The surface covered by the binder in this run consisted of a helix and the loops around it, where exposed hydrophobic side chains lay among charged and polar ones. It belonged to putative C-type lectin 2 of Pinctada fucata.

Target sequence: MNWISLSTFLLFVAAAYGRCPSGWHQYLTNCFHLSRDKETMPNAEILCERIAKQYHGKGSLATVNDAGTDKFLMDLIDASNASSYFNGLNSLSEDGKWTWIRNGASATYINWASDQPNNRGGEELCALMNGAAIGQKFPGQGRKWTDDPCSSSFNYICEIPQLKVAGTGVVG

Starting minibinder, 74 residues: MKLIKITLGELKEHVKKYKKTKKPIILLVKTPSGKRFFVNLDKDDIMFKKYPNDDDDDDEDEKEIKKILDEILK

Co-folded model of the target and the binder:
């Protein structure tokens, strides 16, 4: 066995070890799953934690810290059968202060639609990511975020951090 | 369904009300230590944990919440 064959084998093992579970989508170091079911935001968070444990991961509703992650997830939403998905952004700890459910950190990136968040009715403390199709009914809301009651039922996006992604792009 | 913010001391009252009425409600429970927990009273097996950025404490508040839920919803 030559050294080239051994190096190729080690690269495949590292890539396979870093891969997302079946049905999950990889972006950089993280794995994302778009639910097929609808839940309230708190139930969705619990389900994301339970689902991730089956893959020996620490899961939560998705954290979206930059435009690249946002675009990646929006492209997945547009390819899906549902139009709106909860992420982990919420204002439940303090009205008007938007934090991520995973770690309580203040949001540094948010993609609000115009006039959002509007806290309509005083209880819209959760964020929805809306696909392009939403813009047909609600102009300006497609591929943007809106606030909505955490007690509403929507599809949701789970995330598992992936610690390493060695050999990414070579296998693809 | 409505989300309300309560203290840990108010939890028993709300859980008893849910047991009697079965009206779904989401509780955001703030504990004396400053931690926050979701308690979703819509189906019997729903409990959600959220903690602040500082998490050096163990789960004493979580155990108390679970104890209250178990004692009343059992």
């Amino acid at each position: 066995m030559n050294w080239i064959s051994l190096s190729t084998f080690l690269l495949f093992v590292a890539a396979a070890y870093g891969r997302c579970p079946s049905g999950w989508h990889q972006y950089l170091t993280n794995c994302f799953h778009l639910s097929r079911d609808k839940e309230t935001m708190p139930n969705a968070e619990i389900l994301c934690e339970r689902i991730a444990k089956q893959y020996h991961g620490k899961g939560s509703l998705a954290t979206v810290n930059d435009a690249g992650t946002d675009k990646f997830l929006m492209d997945l939403i547009d390819a899906s059968n549902a139009s709106s998905y909860f992420n982990g952004l919420n204002s439940l700890s303090e009205d008007g202060k938007w934090t991520w459910i995973r770690n309580g950190a203040s949001a540094t990136y948010i993609n609000w639609a115009s006039d959002q968040p509007n806290n309509r009715g005083g209880e819209e403390l959760c964020a929805l990511m809306n696909g392009a199709a939403i813009g047909q009914k609600f102009p300006g809301q497609g591929r943007k975020w809106t606030d909505d009651p955490c007690s509403s039922s929507f599809n949701y996006i789970c995330e598992i951090p992936q610690l390493k992604v060695a050999g990414t792009g070579v296998v693809g | 369904m409505k989300l309300i913010k309560i203290t840990l001391g108010e939890l028993k009252e709300h859980v008893k009300k849910y047991k009697k009425t079965k009206k779904p409600i989401i509780l955001l429970v703030k504990t004396p230590s400053g931690k926050r927990f979701f308690v979703n009273l819509d189906k019997d097996d729903i409990m959600f944990k959220k903690y602040p950025n500082d998490d050096d404490d163990d789960d004493e508040d979580e155990k108390e919440i679970k104890k209250i839920l178990d004692e009343i919803l059992k």

All structures and outcomes here were predicted, and none was tested experimentally. Mutations always refer to the binder, as do residues not marked as the target's. The starting design, the first lead, could not be placed reliably on the lectin.

L28K/I46L/M47S/N53P sent computed binding down. It replaced two hydrophobic strand residues with a lysine and a serine and put proline in a loop, but neither design had a dependable pose from which to read a cause.

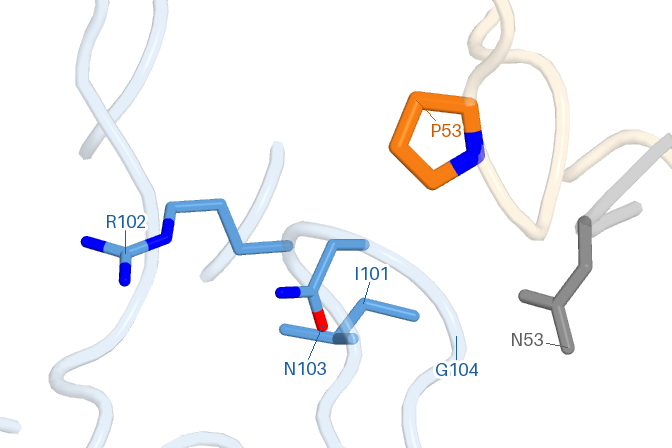
N53P near target I101, R102, N103 and G104, with the old binder laid onto the new pose, the old side chain gray, the new one orange and target residues blue. In every panel, a dashed line is a polar contact in that particular model; only those that persist from model to model count as bonds in the text.

With I46V/F48V/N53G, computed binding stayed about level. Trimming these three side chains left the placement unresolved, and the starting design remained the current lead.

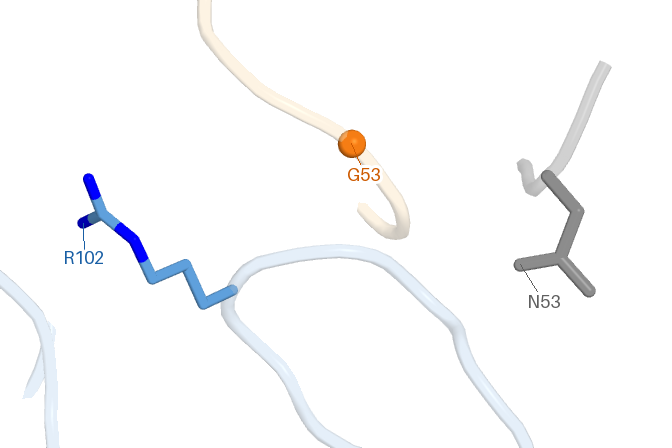
N53G beside target R102, with the old binder laid onto the new pose.

Computed binding fell with K5S/F38W/D45Y/I46H. This variant removed two charges and added aromatic bulk, again without a pose firm enough to interpret.

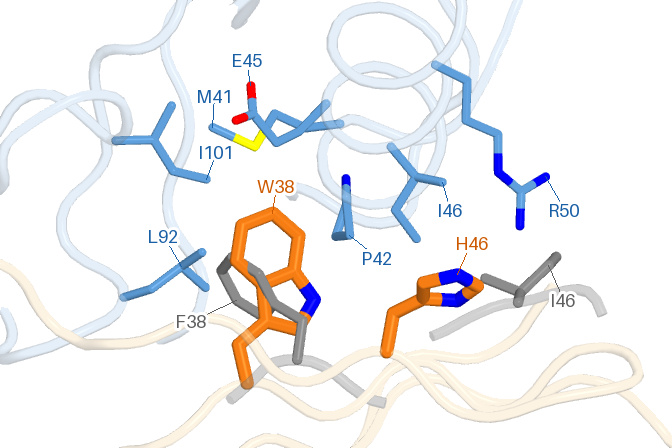
F38W and I46H with target residues including M41, P42, I46, R50 and L92.

D45E/P52V/N53G raised computed binding and became the current lead. The binder now had a defined position, in which E45, one methylene longer than the aspartate, formed a salt bridge with target R50. V52 only grazed target S93, and G53 had no lasting contact. The longer acid may have helped, as may freeing the fourth strand of a proline, but their effects could not be separated.

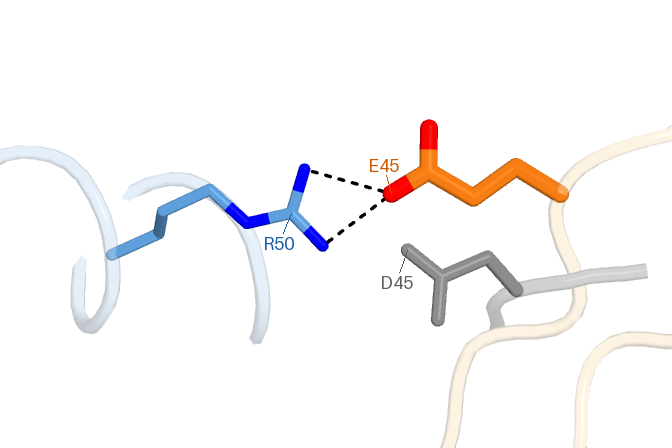
D45E with target R50.

R36Y/M47K/D57E brought computed binding down sharply, and the pose became uncertain. R36 had rested on target S93 and hydrogen-bonded to its backbone, while M47 had lain against target N43, I46 and R50. D57 had no regular partner, so suspicion fell on the other two mutations.

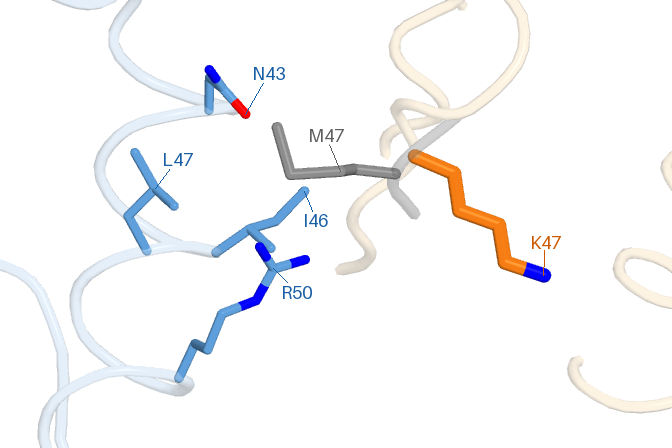
M47K near target N43, I46, L47 and R50, with the variant superimposed on the earlier pose.

K5E alone caused a large drop in computed binding. K5, on the first strand, had only brushed target L92 and D95, yet reversing its charge left no reliable pose. A glutamate there was probably repelled by target D95 and nearby target E124, since charges act beyond touching distance.

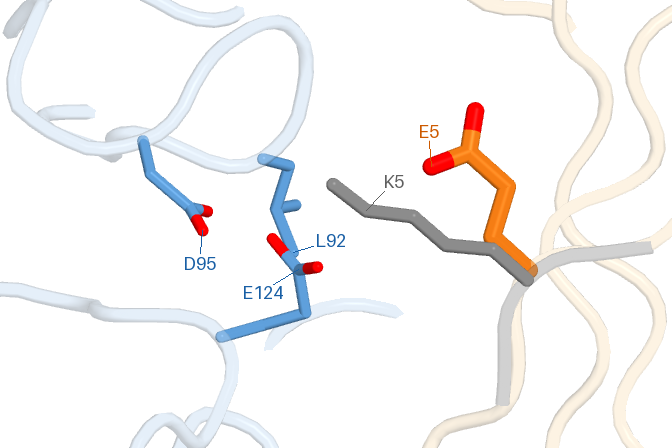
K5E near target L92, D95 and E124, with the variant superimposed on the earlier pose.

Computed binding also went far down with K49N. The lysine had stretched across target E45, I46 and E49, forming salt bridges with both glutamates. Asparagine has neither that reach nor the charge, which likely explains why the binder lost its defined position.

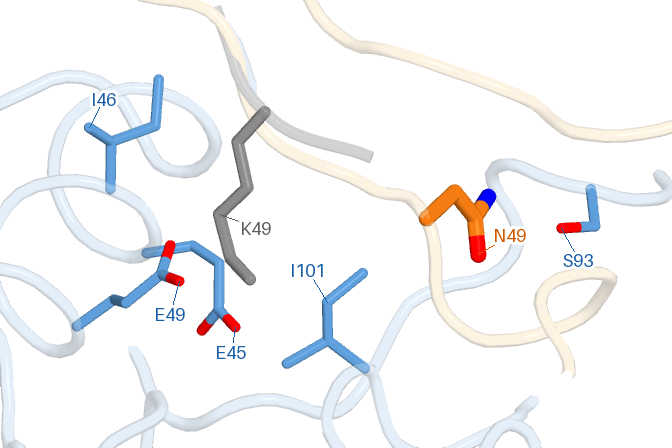
K49N near target E45, I46 and E49, with the variant superimposed on the earlier pose.

N40I pushed computed binding up and was carried forward. Where the asparagine on the third strand had scarcely met target N43, isoleucine sat against both target P42 and N43, suggesting that this end of the helix suited a nonpolar partner. Elsewhere, K5 gained a hydrogen bond to the backbone of target L92, and Y51 gained packing and a hydrogen bond with target N90. F38 lost contact with target E45, and the binder's E45 lost its bridge to target R50.

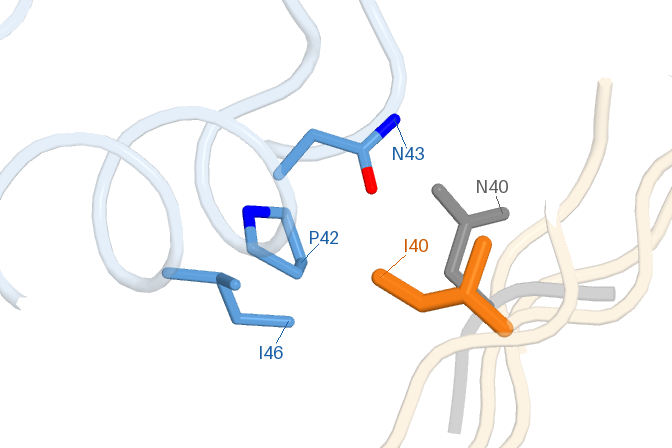
N40I with target P42, N43 and I46.

On its own, M47K raised computed binding, and it joined the current lead. Lysine kept methionine's contact with target I46 and added a hydrogen bond to target N43, although L3 slipped off target E124. A long chain with a polar tip apparently served both neighbours. This cast doubt on M47K as the cause of the earlier triple variant's decline, though the background had since changed.

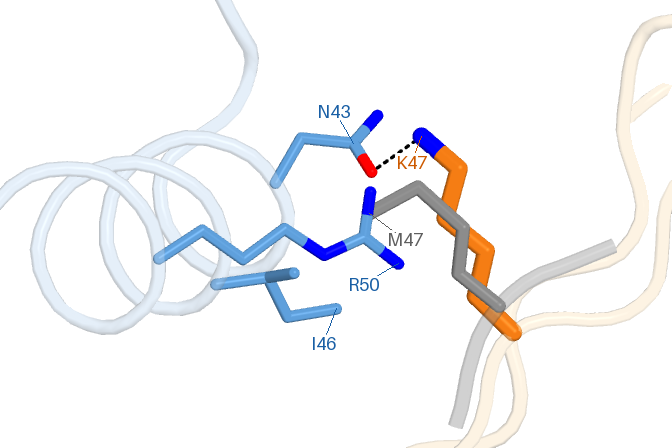
M47K with target N43, I46 and R50.

M1I/R36P/Y51H/D54G took computed binding far down. Proline at 36 still met target S93 but gave up the hydrogen bond to its backbone. H51 kept the hydrogen bond to target N90, yet packed only against target L92, whereas tyrosine had also covered target N90, S93 and I101. Residue 1 lost its backbone hydrogen bond to target S151, and K5 its bond to target L92. D54G removed a salt bridge with target K58, along with a close approach to the like charge of target E49. The losses were too scattered to assign to one mutation.

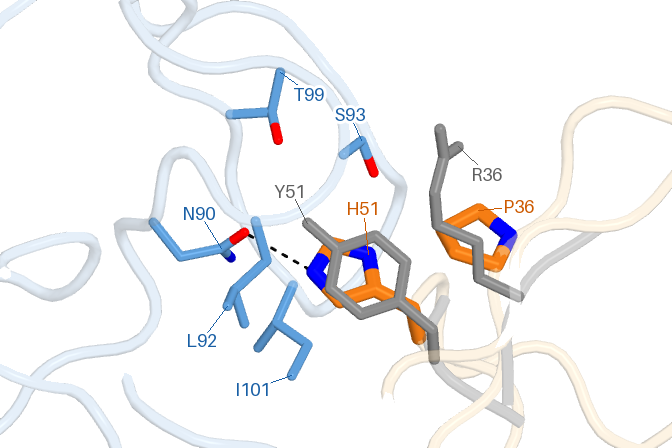
Y51H and R36P with target N90, L92, S93, T99 and I101.

Computed binding went down with G53A. Both residues only skimmed target I101 and R102, so the local contacts offered no explanation. Glycine may have allowed a loop conformation that alanine disfavored, since contacts shifted elsewhere: K47 left target I46 and D54 lost its bridge to target K58, while K49 gained one to target E45.

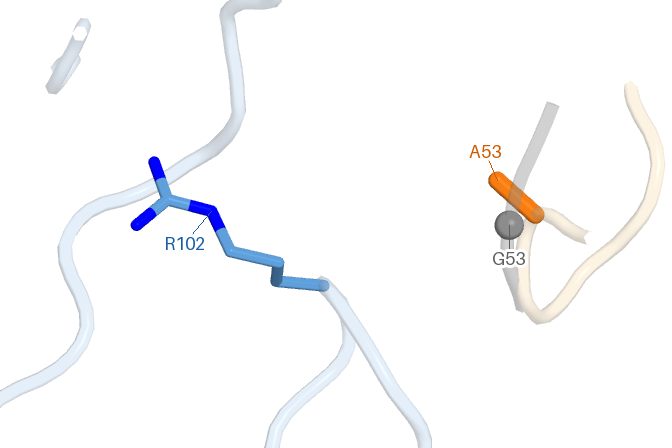
G53A beside target R102.

D57E left computed binding essentially unchanged and was not kept. Neither acid engaged the target consistently, though F38 picked up a contact with target I101. By elimination, R36Y became the likeliest source of trouble in R36Y/M47K/D57E, although it was never tried alone.

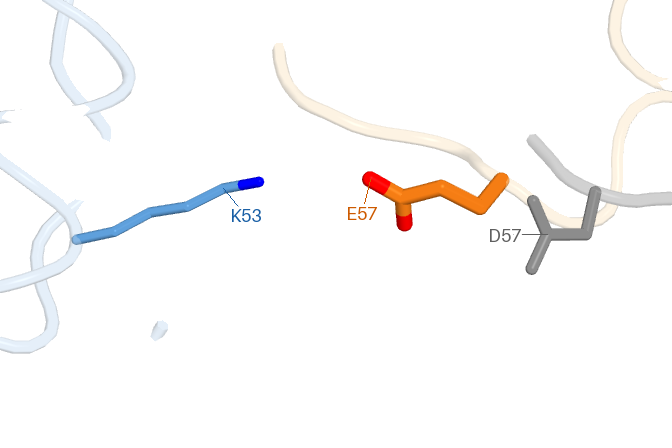
D57E with target K53.

With F38W/Y51H/V52F, computed binding dropped steeply. Tryptophan added target M41 and I101 to phenylalanine's contacts with target P42 and L92, and F52 lay on target N103 and G104 as valine had. H51 lost target N90 and hydrogen-bonded to target S93 instead. These contacts did not readily explain so large a fall. The bulkier rings may have fitted poorly, or the tyrosine may have been missed, as both variants carrying Y51H fared badly.

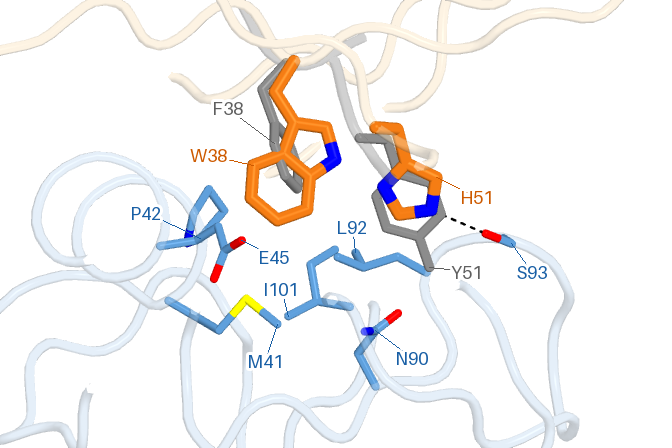
Y51H and F38W with target residues including M41, P42, N90, L92, S93 and I101.

L3M/Y51E/G53A made no appreciable difference to computed binding, so the current lead stood. Methionine reached beyond leucine's partner, target L92, to target P42 and E124. K5 traded its bond to target L92 for a salt bridge with target E124, and K30 paired with target E94. On the other side, E51 retained only target I101 of tyrosine's partners, and R36 let go of target S93. Gains may have offset losses, especially as G53A alone had been unfavorable.

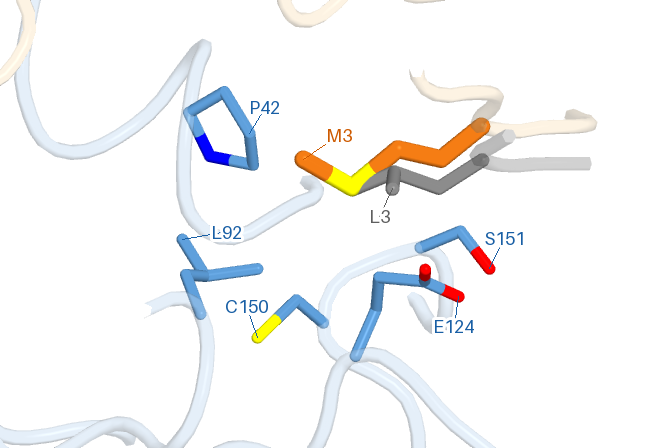
L3M with target P42, L92, E124, C150 and S151.

Computed binding held steady with K74N, which was not retained. The last residue of the chain made no persistent contact with the target in either form.

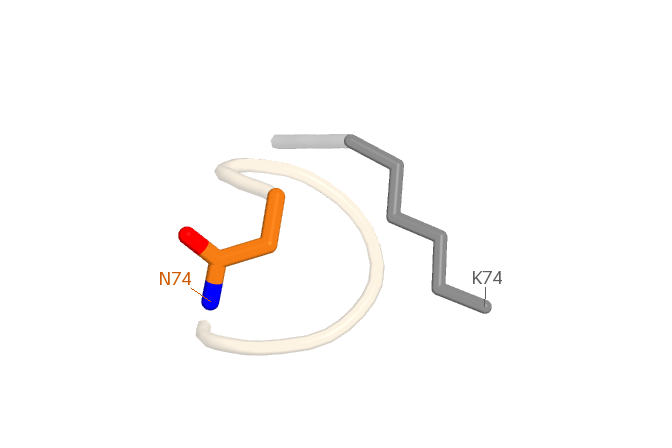
K74N, with no target residue close enough to be drawn.

F38E/I40L/K49E drove computed binding far down and left no trustworthy pose. F38 had covered target P42 and L92, a poor setting for a carboxylate, and K49 had paired with target E49, which a glutamate would be expected to repel. I40L also reshaped the side chain that had met target P42 and N43. The new acids seemed the likelier causes, though neither was isolated.

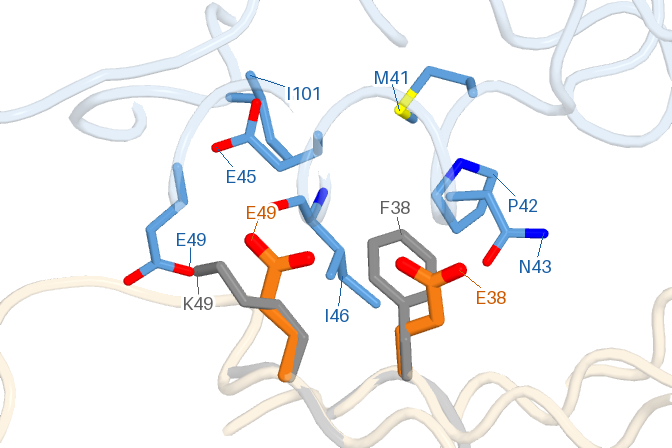
F38E and K49E near target M41, P42, E45, I46 and E49, with the variant superimposed on the earlier pose.

Computed binding went up with L3M/K20E/D42E/D44K, and all four mutations entered the current lead. Residue 3 moved from target L92 to nestle among target P42, E124, C150 and S151. Two loop positions that had lacked partners now found them, with E42 hydrogen-bonding to target N43 and K44 forming a salt bridge with target E39. Position 20, in the binder's first helix, stayed out of the interface. K5 again exchanged target L92 for target E124, and F38 reached target M41, while L28 left target L92 and Y51 lost its hydrogen bond to target N90.

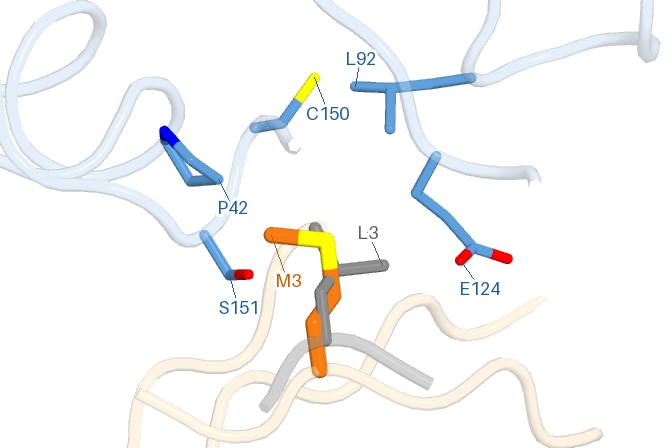
L3M among target P42, L92, E124, C150 and S151.

The reversion M3L lowered computed binding, so methionine stayed. Leucine returned to target L92, K5 gave up its bridge to target E124, and F38 lost target M41. Renewed contacts of K5 and L28 with target L92, and one between I26 and target S151, evidently did not compensate. This isolated a contribution from M3, probably because its longer, unbranched chain reached a spot that leucine filled less well.

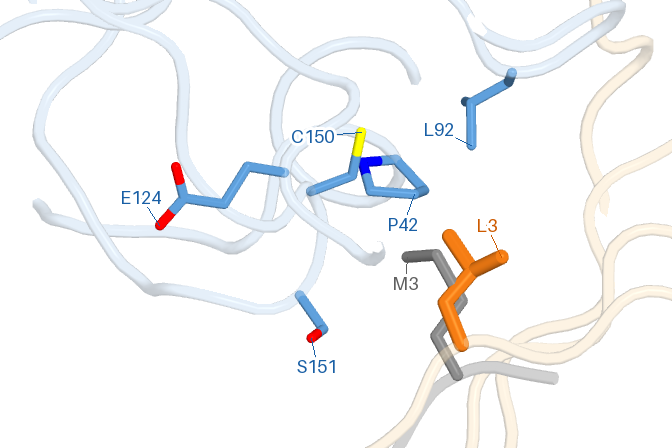
M3L with target P42, L92, E124, C150 and S151.

The best design overall therefore carried L3M/K20E/N40I/D42E/D44K/D45E/M47K/P52V/N53G. Its computed binding was far above that of the start, and its interface was modelled with confidence.

Final sequence: MKMIKITLGELKEHVKKYKETKKPIILLVKTPSGKRFFVILEKKEIKFKKYVGDDDDDDEDEKEIKKILDEILK

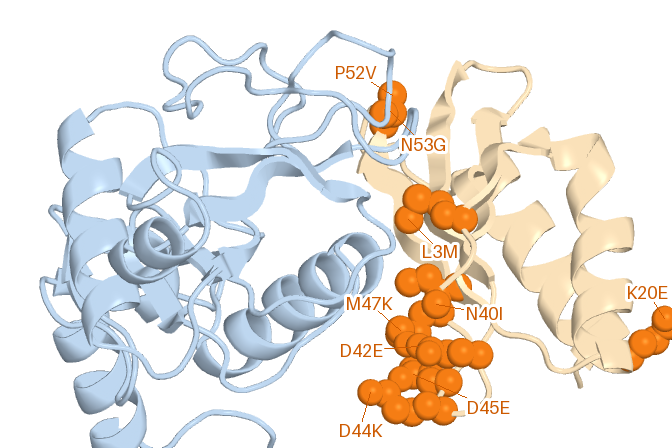
The whole final complex, with the target pale blue, the binder pale orange and side chains that differ from the start as orange spheres.

The predictions favored a binder that laid hydrophobic strand residues over target P42, L92 and I101 and their neighbours. Methionine at 3 and isoleucine at 40 had the support of single mutations, whereas the case for F38 and Y51 rested on contacts and combined variants. Around that centre they favored long, positive side chains: K5 for target D95 and E124, K49 for target E49, K47 for target N43 and I46, and probably R36 for the backbone of target S93. E42, K44 and E45 complemented target N43, E39 and R50 respectively, though their individual worth was untested. The predictions argued against an acid at 5, a short neutral residue at 49 and alanine in place of G53, and, less directly, against acids at 38 or 49, tryptophan at 38 and histidine at 51.